# Design review: a nanobody against MshI

The target is the agglutinin biogenesis protein MshI, from Pseudomonadota.

Target sequence: MFDSAKIPLEVIDIPEMAQRNIAVRLEEPGRGLALLSFDDDSGLLTVTYNGELYLARHLDVGWEQMVNADEAAKQGYFDRITLELQRSLDNIERQFPFISISRLWVTYMPEAEALRAYLASNLYVAVSVLDLNEVFDFSRVPAVGALDNQARFFLTLGASLRHEEIAL

Starting nanobody, numbered sequentially rather than by an antibody scheme: QVKLQESGGGLVQPGGSLRLSCASSVPISSLNGMGWYRQAPGKQRELVAGITNYGTTNYADSVKGRFTISRDDAKNTVFLQMNSLTTEDTAVYYCNARLLIGDGLPKYWGQGTQVTVSS

The predicted pose of the binder on its target:
């Protein structure tokens, strides 16, 4: 739980800036980075470059819809995500041709590997699943680092980074 | 309807080179991007390299530094230069194009060209 994790609740950020704070930790020097996160009923795509946010796009698909879907409906959700990603990447390339996106990261959630494989076979960027343990030390708060909890705590963790070093 | 035709595949020794071509039936400037995918026996089709209308390129990690994607708009053709080939590069290589139409993003595939790397 975040309460037991001691993350300050008064450090509240808008979702796209919270996500940007995490994305910056994943950037390769001189390259842009796309990060796709999900909560239970929606998704958020950001593109960052040199620590700055260049795109934020809300998606009407969350991880609960994908997990609870039969195979046909899940395919439909994956197609909608792919379409919005392609539109967003095309917009970035047209408006900011100096940004070369190195990788699309997808935050961990149920079905993350199935989505990663689908996106990797349908987009022109490399796609990886993000395990927050690769970015943060959760040894003092192992529940926050558990894969099953990462999607739930993702934006709150990002908001906490605005004013502090990594010291969780 | 976008039609894509690959050429340039074949048999090559490890360490050798091949150049694949993909000719498009429509101007490639009218498409949202083109790319090369490959499928080895028993494996899923995977992206090898992609190129956008704005010249931005992306490569699979396994081919970075060895493969180069390029385009020639006047010839309506996208190329894949493959250097330092290994047996792991053996696959059918498919050309792909994307076109954003209204609320759809149809994909167009070529029929594929076999690349075999064998000593």
């Amino acid at each position: 739980m975040f309460d037991s994790a001691k993350i300050p609740l008064e450090v509240i950020d808008i979702p796209e800036m919270a996500q940007r704070n995490i994305a910056v930790r994943l950037e390769e020097p001189g390259r842009g980075l796309a990060l796709l996160s999900f909560d239970d009923d929606s998704g958020l795509l950001t593109v960052t470059y040199n620590g700055e946010l260049y795109l934020a796009r809300h998606l009407d698909v969350g991880w609960e819809q994908m997990v609870n879907a039969d195979e046909a409906a899940k395919q439909g959700y994956f197609d909608r995500i792919t379409l919005e990603l392609q539109r967003s990447l095309d917009n970035i390339e047209r408006q900011f041709p100096f940004i070369s996106i190195s990788r699309l990261w997808v935050t961990y959630m149920p079905e993350a590997e199935a989505l990663r494989a689908y996106l990797a076979s349908n987009l022109y960027v490399a796609v990886s699943v993000l395990d927050l343990n690769e970015v943060f030390d959760f040894s003092r708060v192992p529940a926050v680092g558990a894969l099953d909890n990462q999607a739930r705590f993702f934006l709150t963790l990002g908001a906490s980074l605005r004013h502090e070093e990594i010291a969780l | 309807q976008v039609k894509l035709q690959e050429s340039g595949g074949g048999l090559v020794q490890p360490g050798g080179s091949l150049r694949l071509s993909c000719a498009s039936s429509v101007p490639i400037s009218s498409l949202n991007g083109m790319g090369w995918y490959r499928q080895a026996p028993g494996k899923q089709r995977e992206l090898v390299a992609g190129i956008t209308n704005y010249g931005t390129t992306n490569y699979a990690d396994s081919v970075k530094g060895r493969f180069t994607i390029s385009r020639d708009d006047a010839k309506n053709t996208v190329f894949l230069q493959m250097n330092s080939l290994t047996t792991e590069d053996t696959a059918v290589y498919y050309c792909n194009a994307r076109l954003l139409i209204g609320d759809g993003l149809p994909k167009y595939w070529g029929q594929g060209t076999q690349v075999t790397v064998s000593s």

All structures and effects described here come from computational prediction, and none has been confirmed by experiment.

## 1. G35H

G35H, in the binder's CDR1, is expected to reduce affinity. Gly35 only grazes the target's Tyr124, and with histidine there the complex cannot be modelled reliably. A plausible reading is that glycine leaves room for the tyrosine, which an imidazole ring would crowd. The starting design remains the current lead.

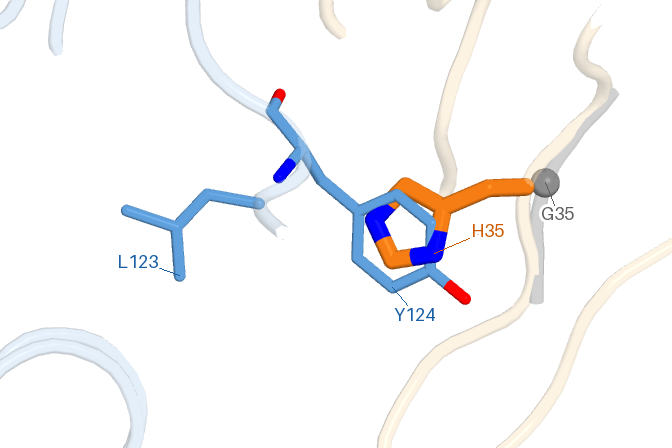
G35H overlaid on the earlier design's pose, with the old residue in gray, the new side chain in orange and the target's Leu123 and Tyr124 in blue. Throughout, dashed lines are the polar contacts of just the one model drawn; the text counts only contacts that most of the models share.

## 2. G35K

Lysine at the same position, G35K, is also expected to reduce affinity. The light touch on the target's Tyr124 again gives way to an uncertain binding mode. Lysine is far more flexible than histidine, so added volume seems the likely common problem. Gly35 stays.

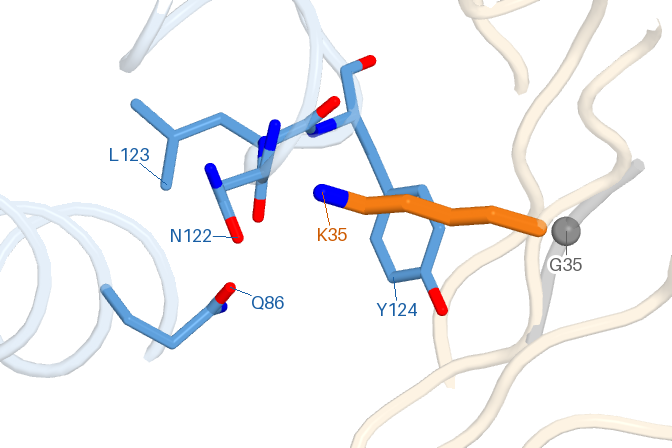
G35K overlaid on the earlier design's pose, with the target's Gln86, Asn122, Leu123 and Tyr124.

## 3. L100F

With L100F in CDR3, predicted affinity is essentially unchanged. Leu100 rests against the target's Arg87, and phenylalanine extends that packing to Asp90. Elsewhere, the binder's Tyr37 and Asn96 gain contacts with the target's Tyr124, while Asn58 stops packing against it and Arg98 loses its hydrogen bond to the target's Asn122 backbone. Gains and losses may simply cancel, and the edit is not kept.

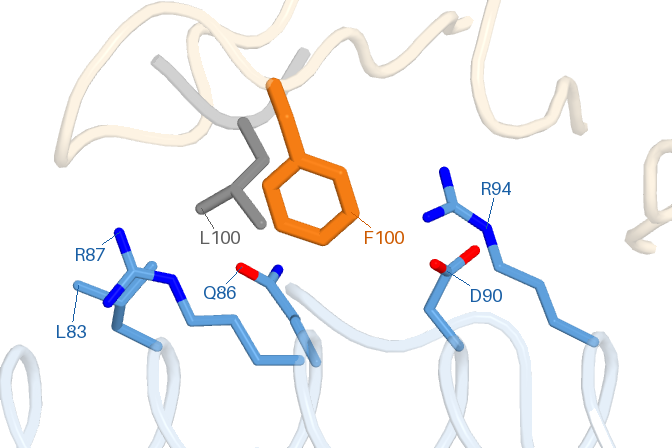
L100F beside the target's Leu83, Gln86, Arg87, Asp90 and Arg94.

## 4. G102P

G102P, further along CDR3, is expected to enhance affinity. Glycine and proline both hydrogen-bond through their backbone to the target's Arg87, so the local contact does not explain the gain. Proline restricts the backbone and may hold the loop in a shape suited to binding.

The binder's Asn32, Tyr37 and Asn58 also gain packing against the target's Gln86, Tyr124 and Ala126, respectively, while CDR2 gives up some contacts with the target's Glu93, Arg94 and Tyr124 backbone. This candidate becomes the current lead.

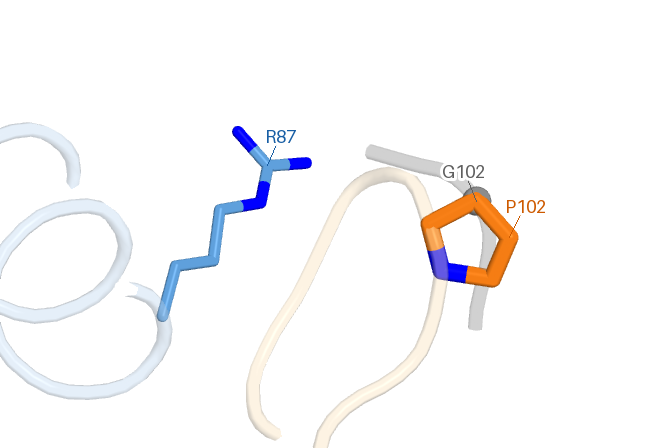
G102P beside the target's Arg87.

## 5. T52I

The CDR2 edit T52I is expected to reduce affinity. In the current lead, Thr52 lies against the target's Tyr124, whereas the isoleucine candidate has no dependable placement. Isoleucine keeps threonine's branching but is larger and lacks the hydroxyl, so either bulk or lost polarity could be responsible. Thr52 is retained.

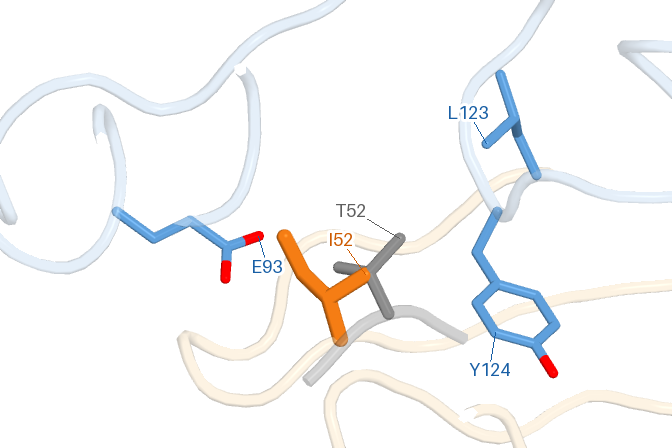
T52I with the target's Glu93, Leu123 and Tyr124.

## 6. N53K

Next door in CDR2, N53K is expected to leave affinity about where it is. Asn53 only brushes the target's Asp90 and Glu93, and lysine brushes Asp90 alone. A positive charge might seem well suited to these acidic residues, but no salt bridge forms, and the binder's Asn58 loses its packing against the target's Ala126. The current lead stands.

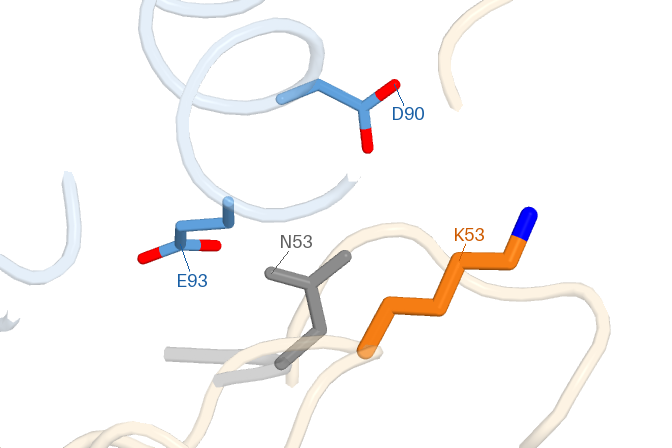
N53K near the target's Asp90 and Glu93.

## 7. N32K

N32K, in CDR1, is expected to reduce affinity sharply. Asn32 packs against the target's Gln86 and hydrogen-bonds to its Asp90, while the lysine candidate yields no trustworthy complex. Lysine could in principle pair with aspartate, but it may be too long for a space where a short amide fits. The edit is dropped.

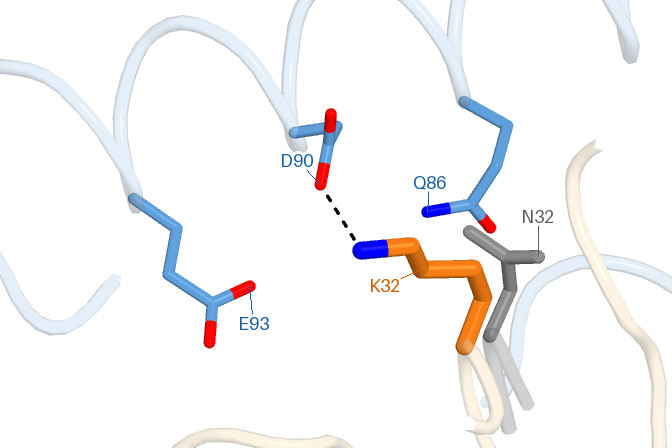
N32K with the target's Gln86, Asp90 and Glu93.

## 8. G35Q

G35Q, also in CDR1, is expected to reduce affinity by a large margin. Glycine sits just within reach of the target's Tyr124, and glutamine leaves the binder's position unresolved. A ring, a charged chain and a neutral amide have now all fared worse here, which points to a lack of space more than to any one chemistry. Gly35 stays.

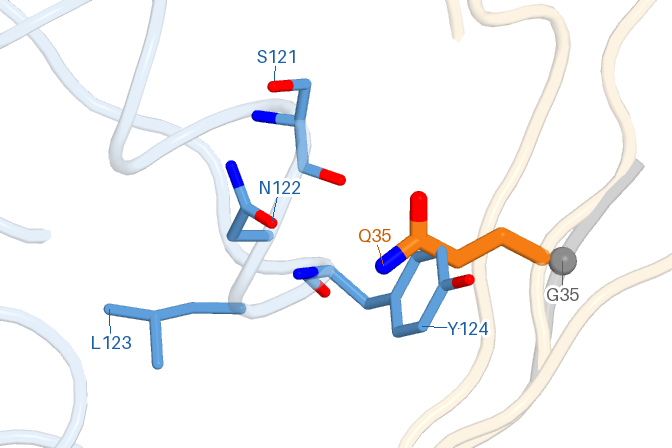
G35Q overlaid on the earlier design's pose, with the target's Ser121, Asn122, Leu123 and Tyr124.

## 9. R98Y

The candidate carrying R98Y in CDR3 is expected to enhance affinity. Arg98 hydrogen-bonds to the target's Asn122 and packs against Asn122 and Tyr124. Tyrosine keeps the Tyr124 packing and exchanges Asn122 for the target's Gln86, with which it both packs and forms a hydrogen bond.

The binder also shifts on the target. Its Gly35 backbone, Tyr37 and Thr52 gain hydrogen bonds to the target's Tyr124, Leu123 backbone and Glu93, respectively. Meanwhile, Asn32 lets go of the target's Gln86 and Asp90, and Asn58 of its Val125. The benefit may come from a rigid ring spanning Gln86 and Tyr124, from the new seating, or from both. This candidate, which also carries G102P, becomes the current lead.

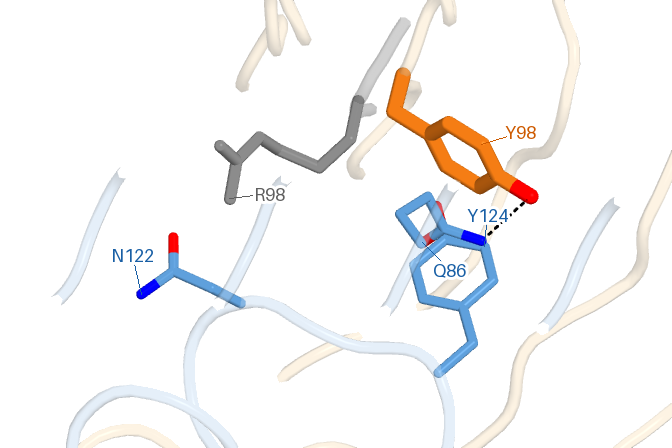
R98Y with the target's Gln86, Asn122 and Tyr124.

## 10. N96I

At the base of CDR3, N96I is expected to reduce affinity greatly. Asn96 packs against the target's Tyr124 and hydrogen-bonds to it through both backbone and side chain. With isoleucine, no reliable arrangement emerges. Its side chain cannot form hydrogen bonds, and its branching near the backbone may also crowd the tyrosine. Asn96 is kept.

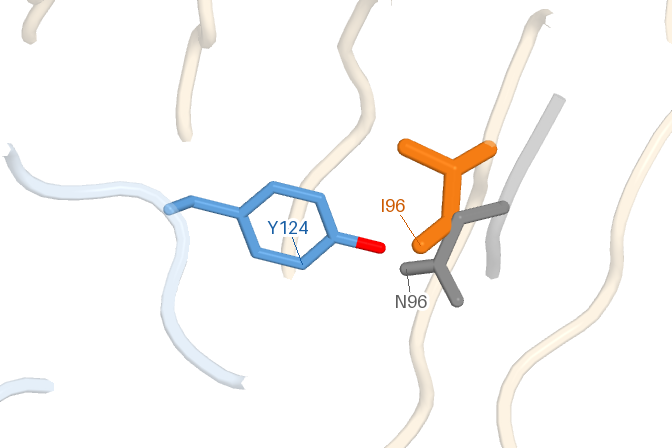
N96I beside the target's Tyr124.

## 11. Y98L

Y98L, which replaces the newly adopted CDR3 tyrosine, is expected to reduce affinity substantially. Leucine still meets the target's Tyr124 but loses the packing and hydrogen bond with its Gln86. The binder's Tyr37 also loses contacts with the target's Leu123 and Tyr124, and Thr56 its backbone hydrogen bond to the target's Glu93, although Asn32 regains its bond to Asp90.

Hydrophobic contact with Tyr124 alone appears insufficient, since arginine and tyrosine both reach further and offer a polar tip. Tyr98 stays.

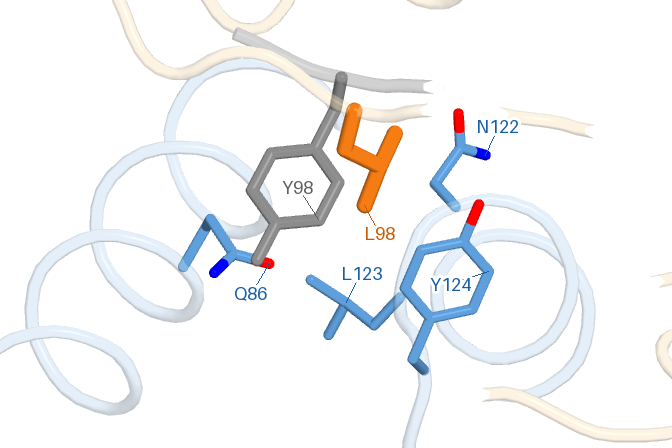
Y98L with the target's Gln86, Asn122, Leu123 and Tyr124.

## 12. Y54R

In CDR2, Y54R is expected to enhance affinity. Tyr54 lies against the target's Glu93 and Arg94. Arginine preserves that packing and adds salt bridges to the target's Asp90 and Glu93, which sit about a helical turn apart.

This charge pairing seems to outweigh both the nearby positive charge of Arg94 and the loss of the backbone hydrogen bond from the binder's Thr56 to Glu93. The edit joins G102P and R98Y in the current lead.

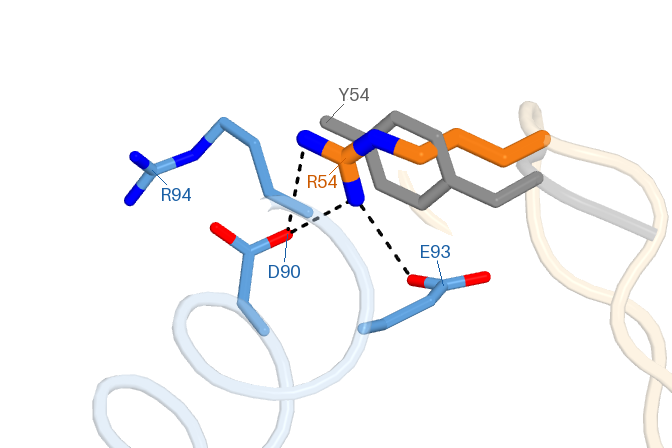
Y54R with the target's Asp90, Glu93 and Arg94.

## 13. L100N

The CDR3 edit L100N is expected to reduce affinity steeply. Leu100 now packs across the target's Gln86, Arg87 and Asp90, and asparagine replaces that packing with hydrogen bonds to Arg87 and Asp90. The binder's Tyr98 and Ile101 also gain bonds to this patch, but its Arg54 loses the salt bridges to Asp90 and Glu93, and its Thr56 stops packing against Glu93.

The new hydrogen bonds, which must compete with water, probably do not repay the lost packing and charge pairing. Leu100 is retained.

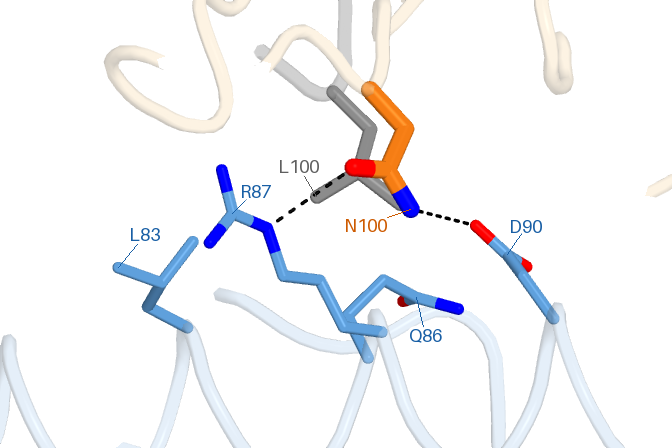
L100N beside the target's Leu83, Gln86, Arg87 and Asp90.

## 14. N96H

N96H, in CDR3, makes no appreciable difference to predicted affinity. Histidine reproduces asparagine's backbone and side-chain hydrogen bonds to the target's Tyr124 and adds packing that Asn96 lacks in the current lead. The binder's Lys107, however, loses its bond to the target's Asn122 backbone. Set beside N96I, this suggests that hydrogen bonding matters more here than exact shape. The current lead keeps Asn96.

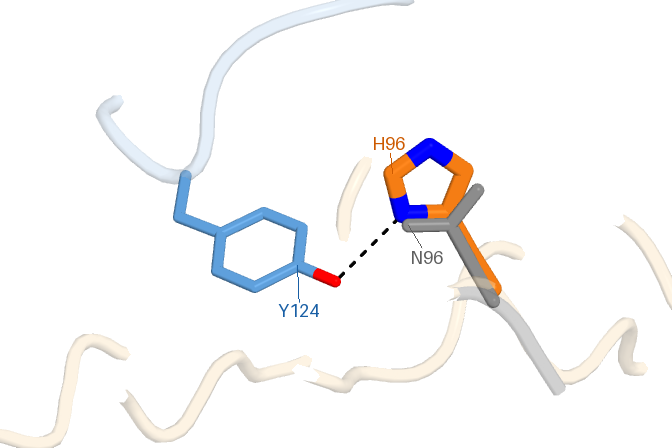
N96H beside the target's Tyr124.

## 15. L100F

Applied this time to a lead carrying G102P, R98Y and Y54R, L100F is expected to reduce affinity severely. Leucine fits against the target's Gln86, Arg87 and Asp90, whereas the phenylalanine candidate cannot be placed with confidence.

The same edit is neutral in the starting design. The proline in the loop, the neighbouring tyrosine or the shifted pose may leave less room for a ring, though no candidate separates these possibilities. Tolerance of an edit evidently depends on the rest of the design, and Leu100 stays.

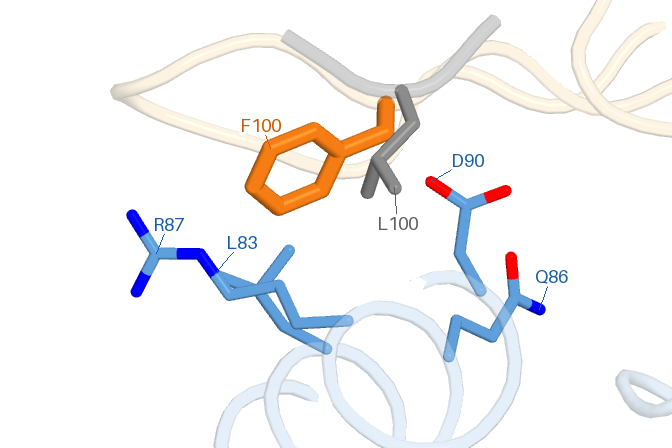
L100F with the target's Leu83, Gln86, Arg87 and Asp90.

## 16. G50T

G50T, in CDR2, is expected to reduce affinity strongly. Gly50 scarcely reaches the target's Tyr124, and threonine packs directly against it. However, the backbones of the binder's Gly35 and Asn96 lose their hydrogen bonds to that tyrosine. New contacts from the framework residue Gln44 to the target's Ala117 and Ser121 apparently fail to compensate. The added side chain probably nudges Tyr124 away from its hydrogen-bonding partners, and the edit is not kept.

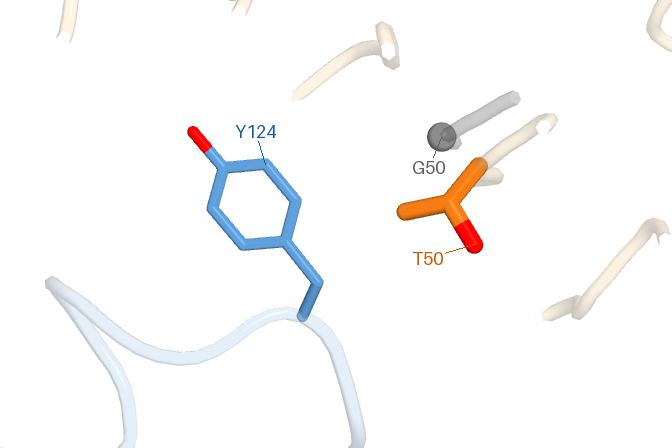
G50T beside the target's Tyr124.

## The resulting design

The best design overall is candidate 12, which combines Y54R, R98Y and G102P. Together these edits are expected to enhance affinity greatly over the starting nanobody, and the interface is predicted with confidence.

Final sequence: QVKLQESGGGLVQPGGSLRLSCASSVPISSLNGMGWYRQAPGKQRELVAGITNRGTTNYADSVKGRFTISRDDAKNTVFLQMNSLTTEDTAVYYCNAYLLIPDGLPKYWGQGTQVTVSS

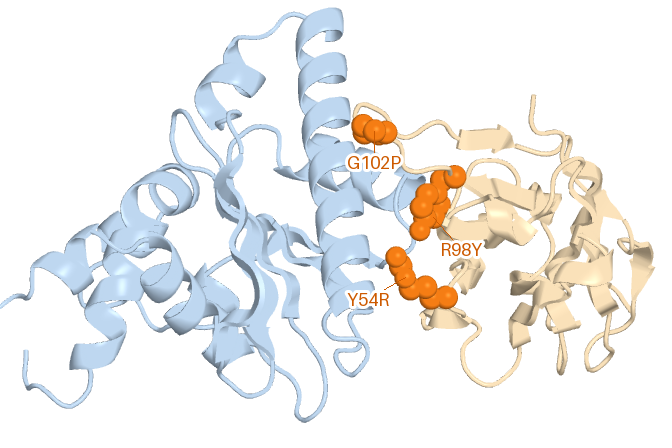
The final complex, with the target in pale blue, the binder in pale orange and the side chains introduced by Y54R, R98Y and G102P as orange spheres.

## What the predictions favor

The predictions favor a binder that surrounds the target's loop residue Tyr124 without crowding it. The binder's Tyr37, Leu47 and Tyr98 supply the packing, while the Gly35 backbone and Asn96 supply hydrogen bonds. Glycine is preferred at binder positions 35 and 50 over every replacement tried. Position 96 appears to need a side chain that can hydrogen-bond, with asparagine and histidine about equal.

Along the target's helix from Thr82 to Arg94, the models favor a mix of packing and well-placed charge. Tyrosine at binder position 98 links this helix to Tyr124, though in the final design its contact with Gln86 is packing alone. Leucine suits position 100, proline suits 102, and arginine at 54 pairs with the target's Asp90 and Glu93. The binder's small, polar Thr52 and Thr56 also hydrogen-bond to Glu93. Its Arg45, Asn58, Asp61, Leu105 and Lys107 make further contacts, including a salt bridge from Asp61 to the target's Arg103, but like Tyr37, Leu47 and Thr56 they are untested by edits.

The predictions argue against added bulk at binder positions 35 and 50, isoleucine at 52 or 96, leucine at 98, and asparagine or phenylalanine at 100 in the final design. Positive charge near the target's acidic patch is not enough in itself: lysine makes no difference at 53 and is strongly disfavored at 32, whereas arginine at 54, which forms salt bridges while preserving packing, is expected to enhance affinity.